The binder, a nanobody, covers a surface of the SpoVG family protein from Eubacteriales that has three parts: a helix bearing both hydrophobic and polar side chains, a loop of aromatic and acidic residues, and a leucine-rich strand near the N-terminus.

Target sequence: MLLLVKNKNGELETRDMLDIDFNMKVEHIGKNQFVLRINKSLVYPDTFPTREAAQDQMLAIVDMRNQLEQEALGW

Starting nanobody: QVQLVESGGGLVQAGGSLRLSCAASGLRFSSLTMGWFRQAPGKEREFVAAISYSGSTDYADSVKGRFTISRDNSKNTQYLQMNSLKPEDTAVYYCAASVVFFAVGSEGYGYWGQGTQVTVSS

The two are predicted to dock like this:
């Protein structure tokens, strides 16, 4: 399953979700502007008006990643 | 457990309308992009429409102006209003969900429903 991400140059890329080294955090980048960092090199391409909205998106990504890992293990 | 359940499919004459629904459970629905795909016999599954968690919509060229996607986050449900139906719209229609903020191909959708049949007779 592919995730759409943004690289250091601001360019959109697709990555296999199981191939990403996730180290996520919410970053405050301006008034009512939050970004979800995927790792040192990648961010989620959308911005969010509140920290809570970015955190909700992070949890949705965690949920999907956990399901994909369970399927890959054959559970 | 996560489930996407489609309903509203059926048989309709050309020029008619149907409204598909997809109810989601076990998901953070308001954080998901919702989509519709379709597959006719002997053909590859194709993108139909998507609505992002922020409400932005995208449509395949073949359905633009005829189909309208919408969502109701309070009911964890998305909808596809299909107007001016044509025989070439005959397919199994699949509800899908993604953590991506806008529509991508099927490779970007991690949750799928079982499908609902739409048959458009001439």
């Amino acid at each position: 399953m592919l995730l759409l991400v943004k690289n250091k140059n601001g360019e959109l890329e697709t990555r296999d979700m199981l191939d990403i080294d996730f180290n996520m955090k919410v970053e405050h980048i301006g008034k009512n502007q939050f970004v979800l960092r995927i790792n040192k090199s990648l961010v989620y391409p959308d911005t969010f008006p509140t920290r809570e909205a970015a955190q909700d998106q992070m949890l949705a990504i965690v949920d999907m990643r956990n399901q994909l890992e369970q399927e890959a293990l054959g559970w | 457990q996560v489930q996407l359940v489609e309903s509203g499919g059926g048989l309709v004459q050309a020029g008619g309308s149907l409204r598909l629904s997809c109810a989601a459970s076990g998901l953070r629905f308001s954080s998901l992009t919702m989509g519709w795909f379709r597959q006719a016999p002997g053909k590859e599954r194709e993108f139909v429409a998507a609505i992002s968690y922020s409400g932005s919509t995208d449509y395949a060229d073949s359905v633009k102006g005829r189909f309208t996607i919408s969502r109701d986050n309070s009911k964890n449900t998305q909808y596809l209003q299909m107007n001016s139906l044509k025989p070439e719209d005959t397919a199994v229609y699949y509800c899908a969900a993604s953590v991506v903020f806008f529509a991508v191909g099927s490779e970007g959708y991690g949750y799928w429903g079982q499908g609902t049949q739409v048959t458009v007779s001439s």

Numbering runs sequentially along each chain, without an antibody scheme. All structures and outcomes here are computed, and none is measured. Each trial makes substitutions in the best binder so far, called the template, and is compared with it.

Trial 1. Does Tyr111Gln, in CDR3, gain or lose predicted affinity?

Prediction: It gains affinity. The tyrosine rests against Met64 and Gln67 of the target helix. Glutamine keeps that packing and adds hydrogen bonds to the target's Gln67 and Glu71, so a flexible amide seems to suit this polar end of the helix. Elsewhere, binder Val2 gains a backbone hydrogen bond to Gln67, while binder Tyr53 loses its packing on target Phe48. Gln111 joins the template.

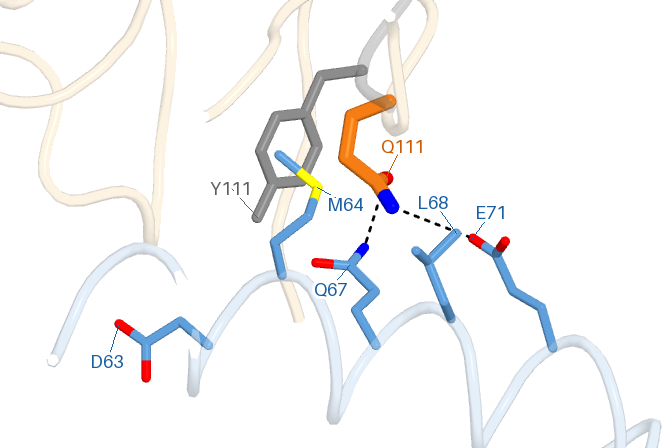
Tyr111Gln beside target Met64, Gln67 and Glu71, with the old side chain gray, the new one orange and target residues blue. The close-ups each come from a single predicted structure, whose polar contacts are dashed; the discussion ignores those that don't recur across predictions.

Trial 2. What would you expect from Arg28Asp in CDR1 together with Gly110Phe in CDR3?

Prediction: Expect much weaker binding. The variant cannot be placed on the target with confidence. In the template, Arg28 lies across target Leu59 and Ala60 and forms a salt bridge with Asp63, while Gly110 only grazes Met1, Met64, Leu68 and Glu71. Aspartate could be repelled by Asp63 and phenylalanine could crowd the helix, but the trial cannot apportion the loss.

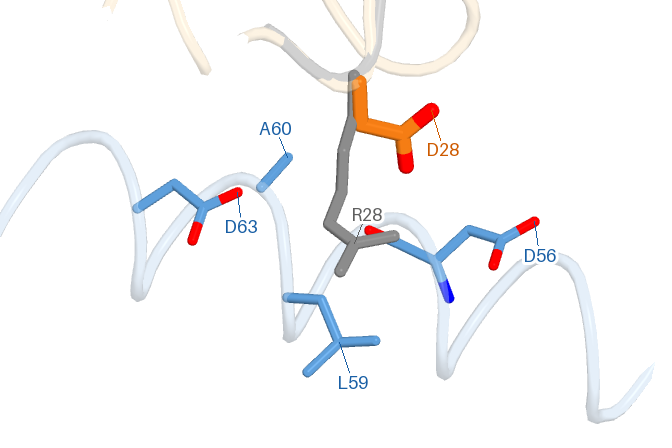
Arg28Asp with target Leu59, Ala60 and Asp63.

Trial 3. True or false: with Tyr53Asn in CDR2, the binder is predicted to hold the target less tightly.

Prediction: True, far less tightly, and no reliable binding arrangement emerges. Tyr53 hydrogen-bonds to the target loop at Tyr44 and Asp46, and presses against both residues and Gln57. Asparagine can also form hydrogen bonds, but it probably lacks the reach and broad surface to do this job.

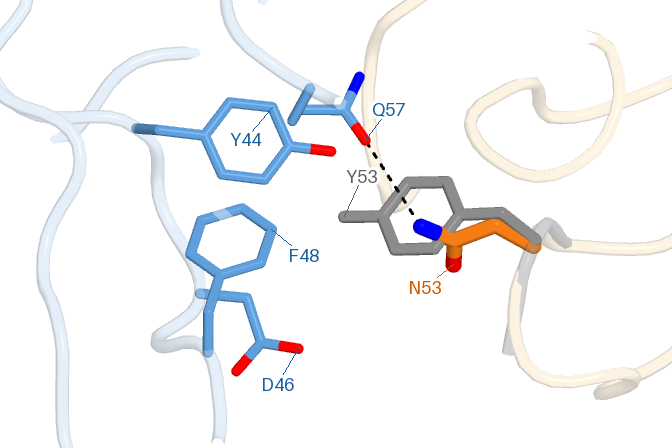
Tyr53Asn with target Tyr44, Asp46, Phe48 and Gln57.

Trial 4. Is Phe102Leu, in CDR3, tolerated without loss of predicted affinity?

Prediction: Yes, with affinity about unchanged. Phenylalanine sits against Leu4 of the target strand, whereas the smaller leucine only brushes it. That hydrophobic contact apparently contributes little. The template keeps Phe102.

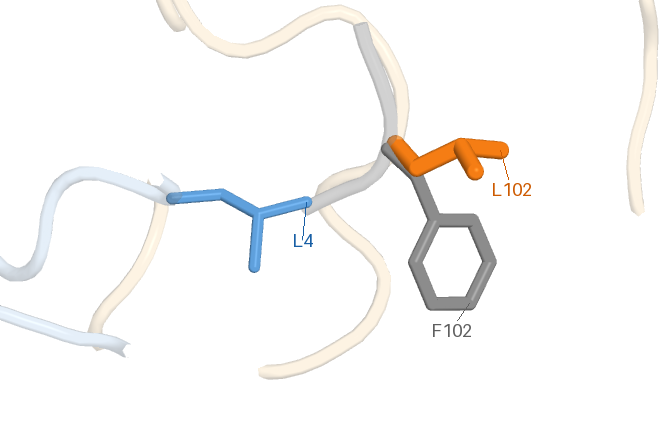
Phe102Leu next to target Leu4.

Trial 5. Does modelled affinity rise or fall with Gly108Phe in CDR3?

Prediction: It rises. Glycine, having no side chain, hardly reaches the target's Met1 and Leu2. The new ring settles against Leu2 and Thr14, plausibly covering strand surface that was going unused. Binder Tyr53 also regains its contact with target Phe48. Phe108 is carried forward alongside Gln111.

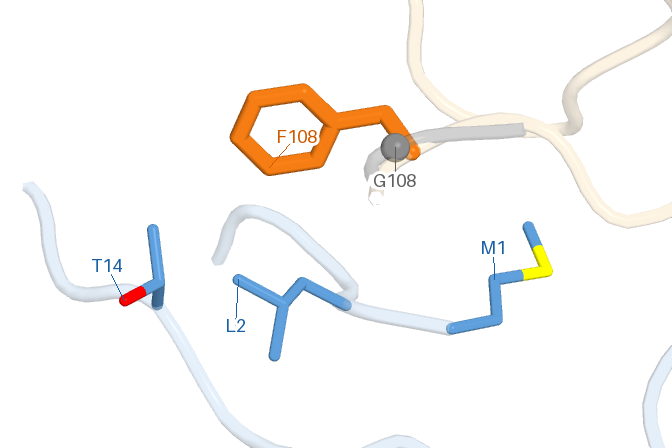
Gly108Phe with target Met1, Leu2 and Thr14.

Trial 6. What would you expect if Tyr53Arg in CDR2 and Phe101Leu in CDR3 were applied together?

Prediction: Expect weaker binding. Arg53 makes a salt bridge with target Asp46 and still meets Phe48, but gives up the tyrosine's contacts with Tyr44 and Gln57. Leu101 keeps the phenylalanine's packing on Asp46, while losing both Pro45 and the backbone hydrogen bond to Tyr44. Binder Val99 also loses its backbone hydrogen bond to Gln57. The new charge pair seems not to repay these losses, and either substitution could be responsible. Neither is kept.

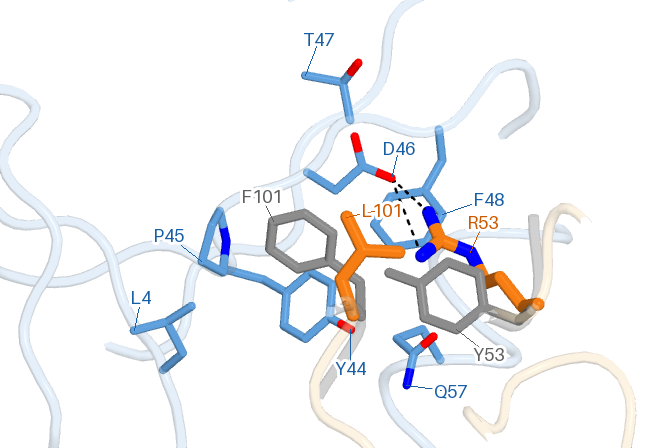
Tyr53Arg and Phe101Leu with target Tyr44, Pro45, Asp46, Phe48 and Gln57.

Trial 7. True or false: Tyr53Asn, now applied to the template carrying Phe108, lowers predicted affinity.

Prediction: True, and by a wide margin. Where tyrosine engages the target's Tyr44, Asp46, Phe48 and Gln57, asparagine retains only a faint touch on Gln57. This supports the idea that it is too short, and the added packing at position 108 does not rescue it.

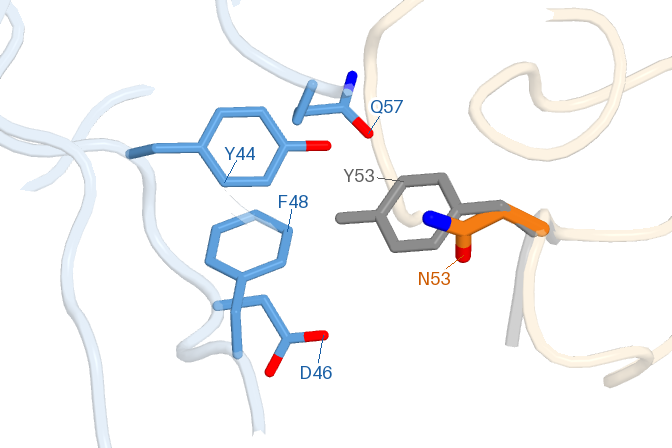
Tyr53Asn among target Tyr44, Asp46, Phe48 and Gln57.

Trial 8. Can CDR3 accept Ala103Pro without losing computed affinity?

Prediction: Yes, affinity stays about level. Neither alanine nor proline makes a lasting contact with the target. Proline restricts the backbone, and this part of the loop appears to accommodate that. The template keeps alanine after this trial.

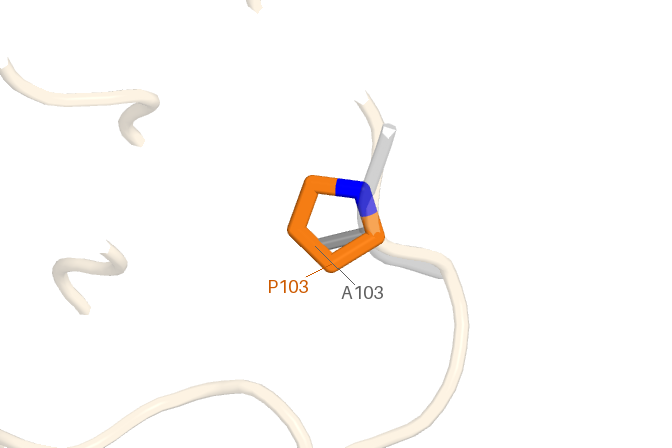
Ala103Pro, with no target residue near enough to be drawn.

Trial 9. Does the Ser98Asn variant, altered in CDR3, gain or lose predicted affinity?

Prediction: It loses a great deal. Serine and asparagine alike only skim the target's Met1 and Met64, so the contacts do not explain the result. One possibility is that the larger side chain disturbs the shape of CDR3 next to Val99, which anchors the loop to the target.

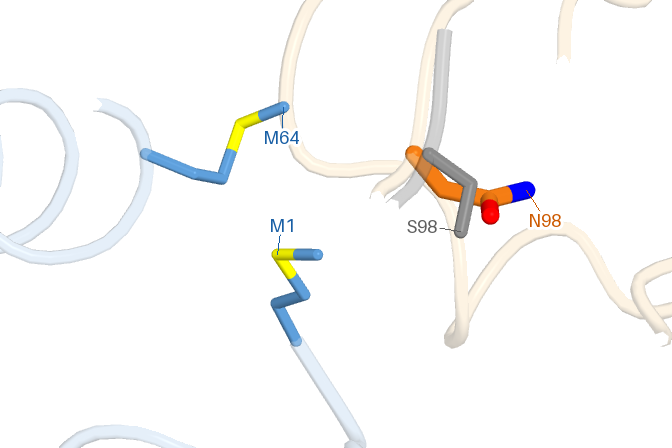
Ser98Asn near target Met1 and Met64.

Trial 10. What would you expect from Phe101Lys combined with Ala103Pro, both in CDR3?

Prediction: Expect much stronger binding. Lysine preserves the backbone hydrogen bond to target Tyr44 and the packing on Asp46. It gives up the ring's contact with Pro45 but forms a salt bridge with Asp46, placing a positive charge beside the loop's acid. Pro103 still has no steady target contact. Since proline alone made little difference on this same template, lysine is the likely source of the gain, although the two could cooperate. Both enter the template.

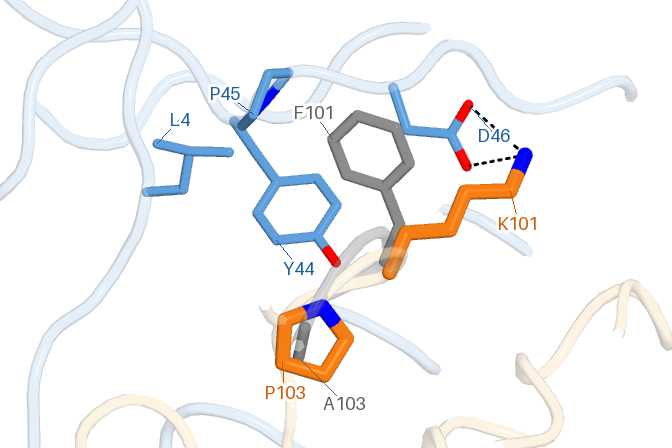
Phe101Lys and Ala103Pro with target Tyr44, Pro45 and Asp46.

Trial 11. True or false: Gly110Ser with Gln111Ile, both in CDR3, gives looser predicted binding than the template.

Prediction: True, binding is looser. Serine rests on target Met1 and Met64, which glycine scarcely touches. Isoleucine keeps Met64 but loses the glutamine's packing on Gln67 and its hydrogen bond to Glu71. Losing that polar contact is a plausible cost, though the new side chain at 110 may also contribute.

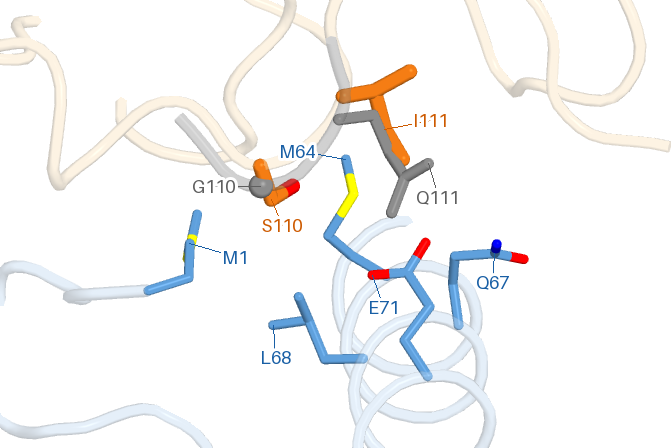
Gly110Ser and Gln111Ile with target Met1, Met64, Gln67 and Glu71.

Trial 12. Is the CDR3 pair Phe108Ser and Gly110Asp tolerated without loss of modelled affinity?

Prediction: No, affinity falls steeply. Serine surrenders the ring's packing on target Leu2 and Thr14, leaving just a glancing contact with Leu2. Aspartate lies against Met64, bringing a charge into largely hydrophobic surroundings. Either could be harmful, and a backbone hydrogen bond gained between binder Val2 and target Gln67 does not compensate.

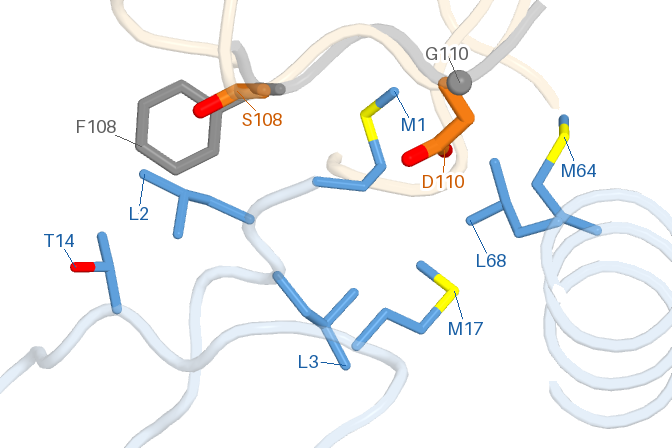
Phe108Ser and Gly110Asp with target Leu2, Thr14, Met64 and Leu68.

Trial 13. Is predicted affinity gained or lost with Ser54Arg in CDR2 plus Lys101Ser in CDR3?

Prediction: It is lost, heavily. Ser54 has no regular target contact, whereas arginine packs and forms a salt bridge with Asp46 and hydrogen-bonds to the backbone of Thr47. Ser101 hydrogen-bonds to Asp46, but the lysine's salt bridge, packing and backbone bond to Tyr44 are gone. A charge supplied from position 54 seems unable to replace Lys101, though the arginine may carry a cost of its own.

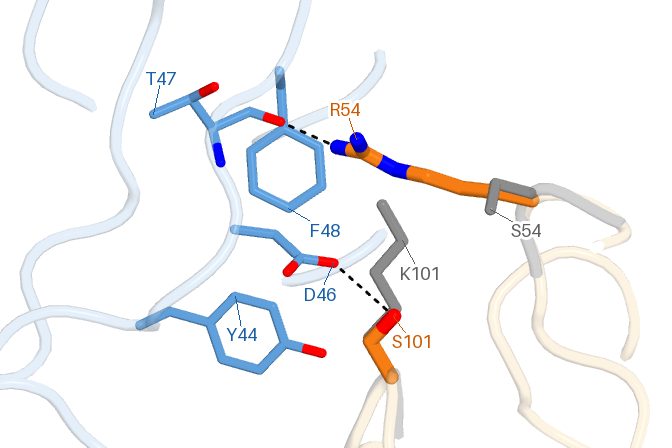
Ser54Arg and Lys101Ser with target Tyr44, Asp46 and Thr47.

Trial 14. What would you expect if Ser31Thr were applied in CDR1?

Prediction: Expect far weaker binding, with no dependable model of the complex. Ser31 fits against Gln57 of the target helix and makes a backbone hydrogen bond to it. Threonine adds just a methyl group, but branching so close to the backbone may prevent that close approach.

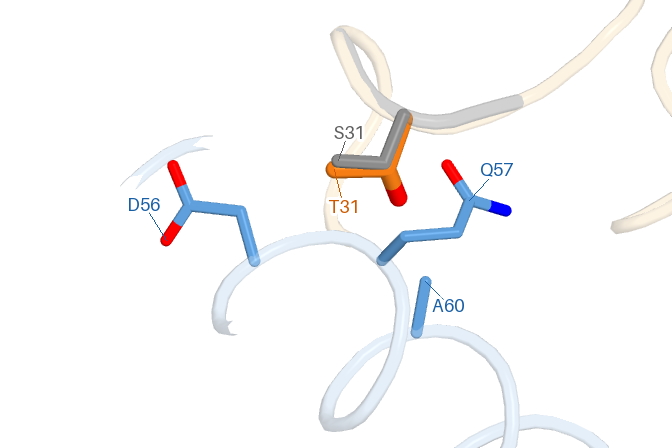
Ser31Thr with target Asp56, Gln57 and Ala60.

Trial 15. True or false: the Gly110Trp variant, altered in CDR3, is predicted to bind less tightly.

Prediction: True, much less tightly. In place of glycine's light contacts, tryptophan leans on target Met1, Met64 and Gln67 and hydrogen-bonds to Gln67. Binder Gln111 gains a hydrogen bond to Gln67 too, but loses its packing on Met64 and Gln67, suggesting that the ring displaces it. More generally, this position may need glycine's small size or backbone freedom.

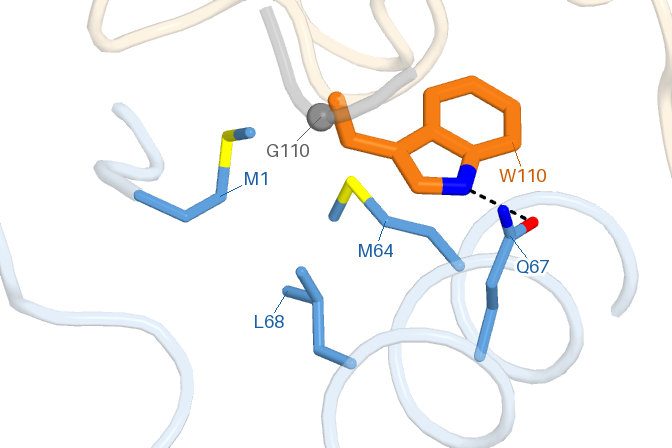
Gly110Trp with target Met1, Met64, Gln67 and Leu68.

Trial 16. Does CDR3 tolerate Glu107Leu with Gly110Ile without losing predicted affinity?

Prediction: No, the loss is large. Leu107 retains the glutamate's packing and backbone-to-backbone hydrogen bond with target Leu2. Ile110 reaches Met1, Met17, Met64 and Leu68, seemingly a good hydrophobic match. Binder Leu32 and Phe108 pick up target Met64 and Leu4 respectively, while Gln111 trades packing on Gln67 for a hydrogen bond. These mostly added contacts do not account for the drop. It fits a need for glycine at 110, but removing the glutamate may matter too.

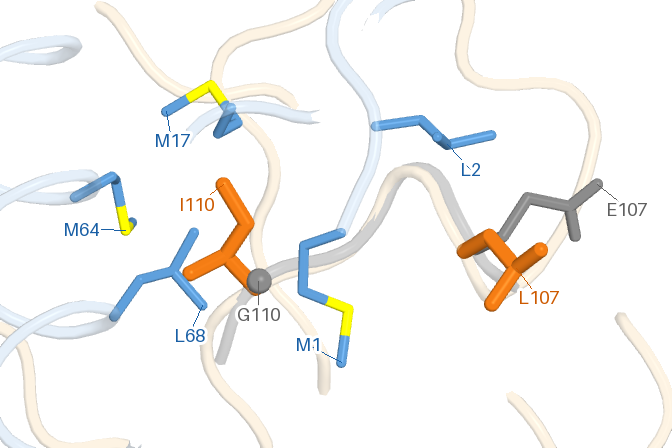
Glu107Leu and Gly110Ile with target Met1, Leu2, Met17, Met64 and Leu68.

Trial 17. Does Phe108Tyr, in CDR3, gain or lose computed affinity?

Prediction: Neither; affinity is roughly conserved. Both rings lie on target Leu2 and Thr14, and tyrosine adds a hydrogen bond to Thr14. The shared aromatic surface is probably what counts, since a hydroxyl can bond to water just as readily. The template keeps phenylalanine.

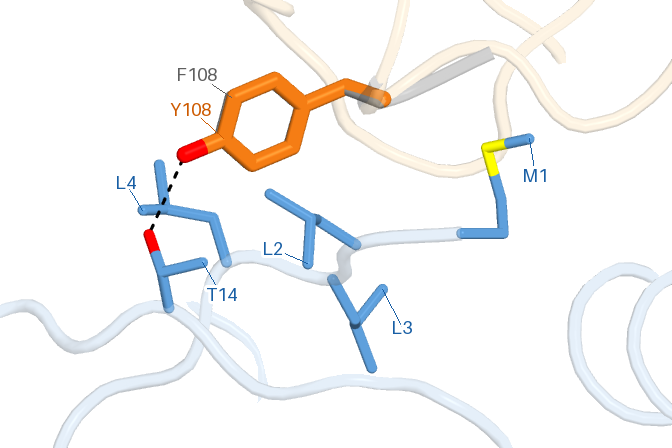
Phe108Tyr with target Leu2 and Thr14.

Trial 18. What would you expect from Tyr53Leu in CDR2?

Prediction: Expect much weaker binding; the variant finds no convincing position on the target. Leucine is hydrophobic, but cannot reproduce the tyrosine's hydrogen bonds to target Tyr44 and Asp46, and may fit less well against Phe48 and Gln57. Taken with asparagine and arginine, it suggests that this site needs the ring and hydroxyl together.

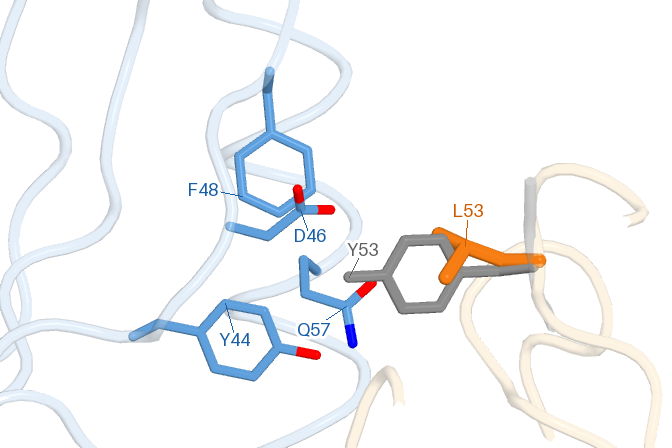
Tyr53Leu with target Tyr44, Asp46, Phe48 and Gln57.

The best design overall is the template from trial 10, carrying Phe101Lys, Ala103Pro, Gly108Phe and Tyr111Gln. Its interface is modelled with confidence, and it is predicted to bind far better than the starting nanobody.

Final sequence: QVQLVESGGGLVQAGGSLRLSCAASGLRFSSLTMGWFRQAPGKEREFVAAISYSGSTDYADSVKGRFTISRDNSKNTQYLQMNSLKPEDTAVYYCAASVVKFPVGSEFYGQWGQGTQVTVSS

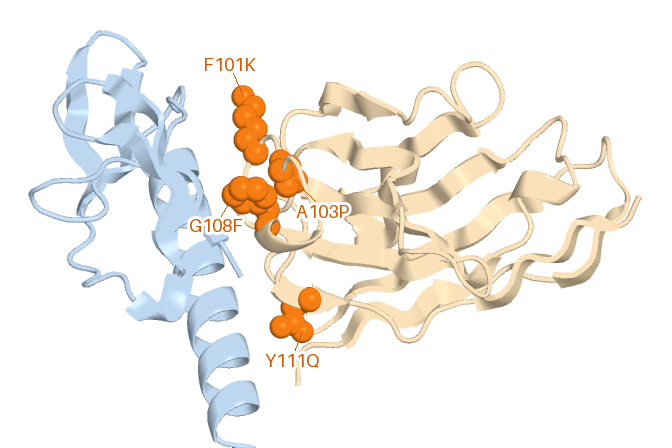
The whole final complex, with the target pale blue, the binder pale orange and side chains that differ from the start as orange spheres.

At the target's loop, the predictions favor tyrosine at binder position 53, bonding to Tyr44 and Asp46, and lysine at 101, pairing with Asp46. On the strands, they favor an aromatic ring at 108, either phenylalanine or tyrosine, over Leu2 and Thr14. Along the helix, they favor a small serine at 31 against Gln57 and a polar glutamine at 111 reaching Glu71.

The modelled interface also rests on binder Arg28 pairing with target Asp63, Val99 against Ala60, Ile61 and Met64, Val100 against Leu3, and the backbone of Glu107 bonding to Leu2, though none of these is varied alone. Positions 102 and 103 appear more forgiving.

The predictions argue against replacing Tyr53 or enlarging Ser31 or Ser98. They also favor leaving glycine at 110: every variant with a side chain there fares worse, although only tryptophan is tried by itself. On this target, extra contacts are a poor guide to predicted affinity when they come from enlarging a small residue at the heart of the interface.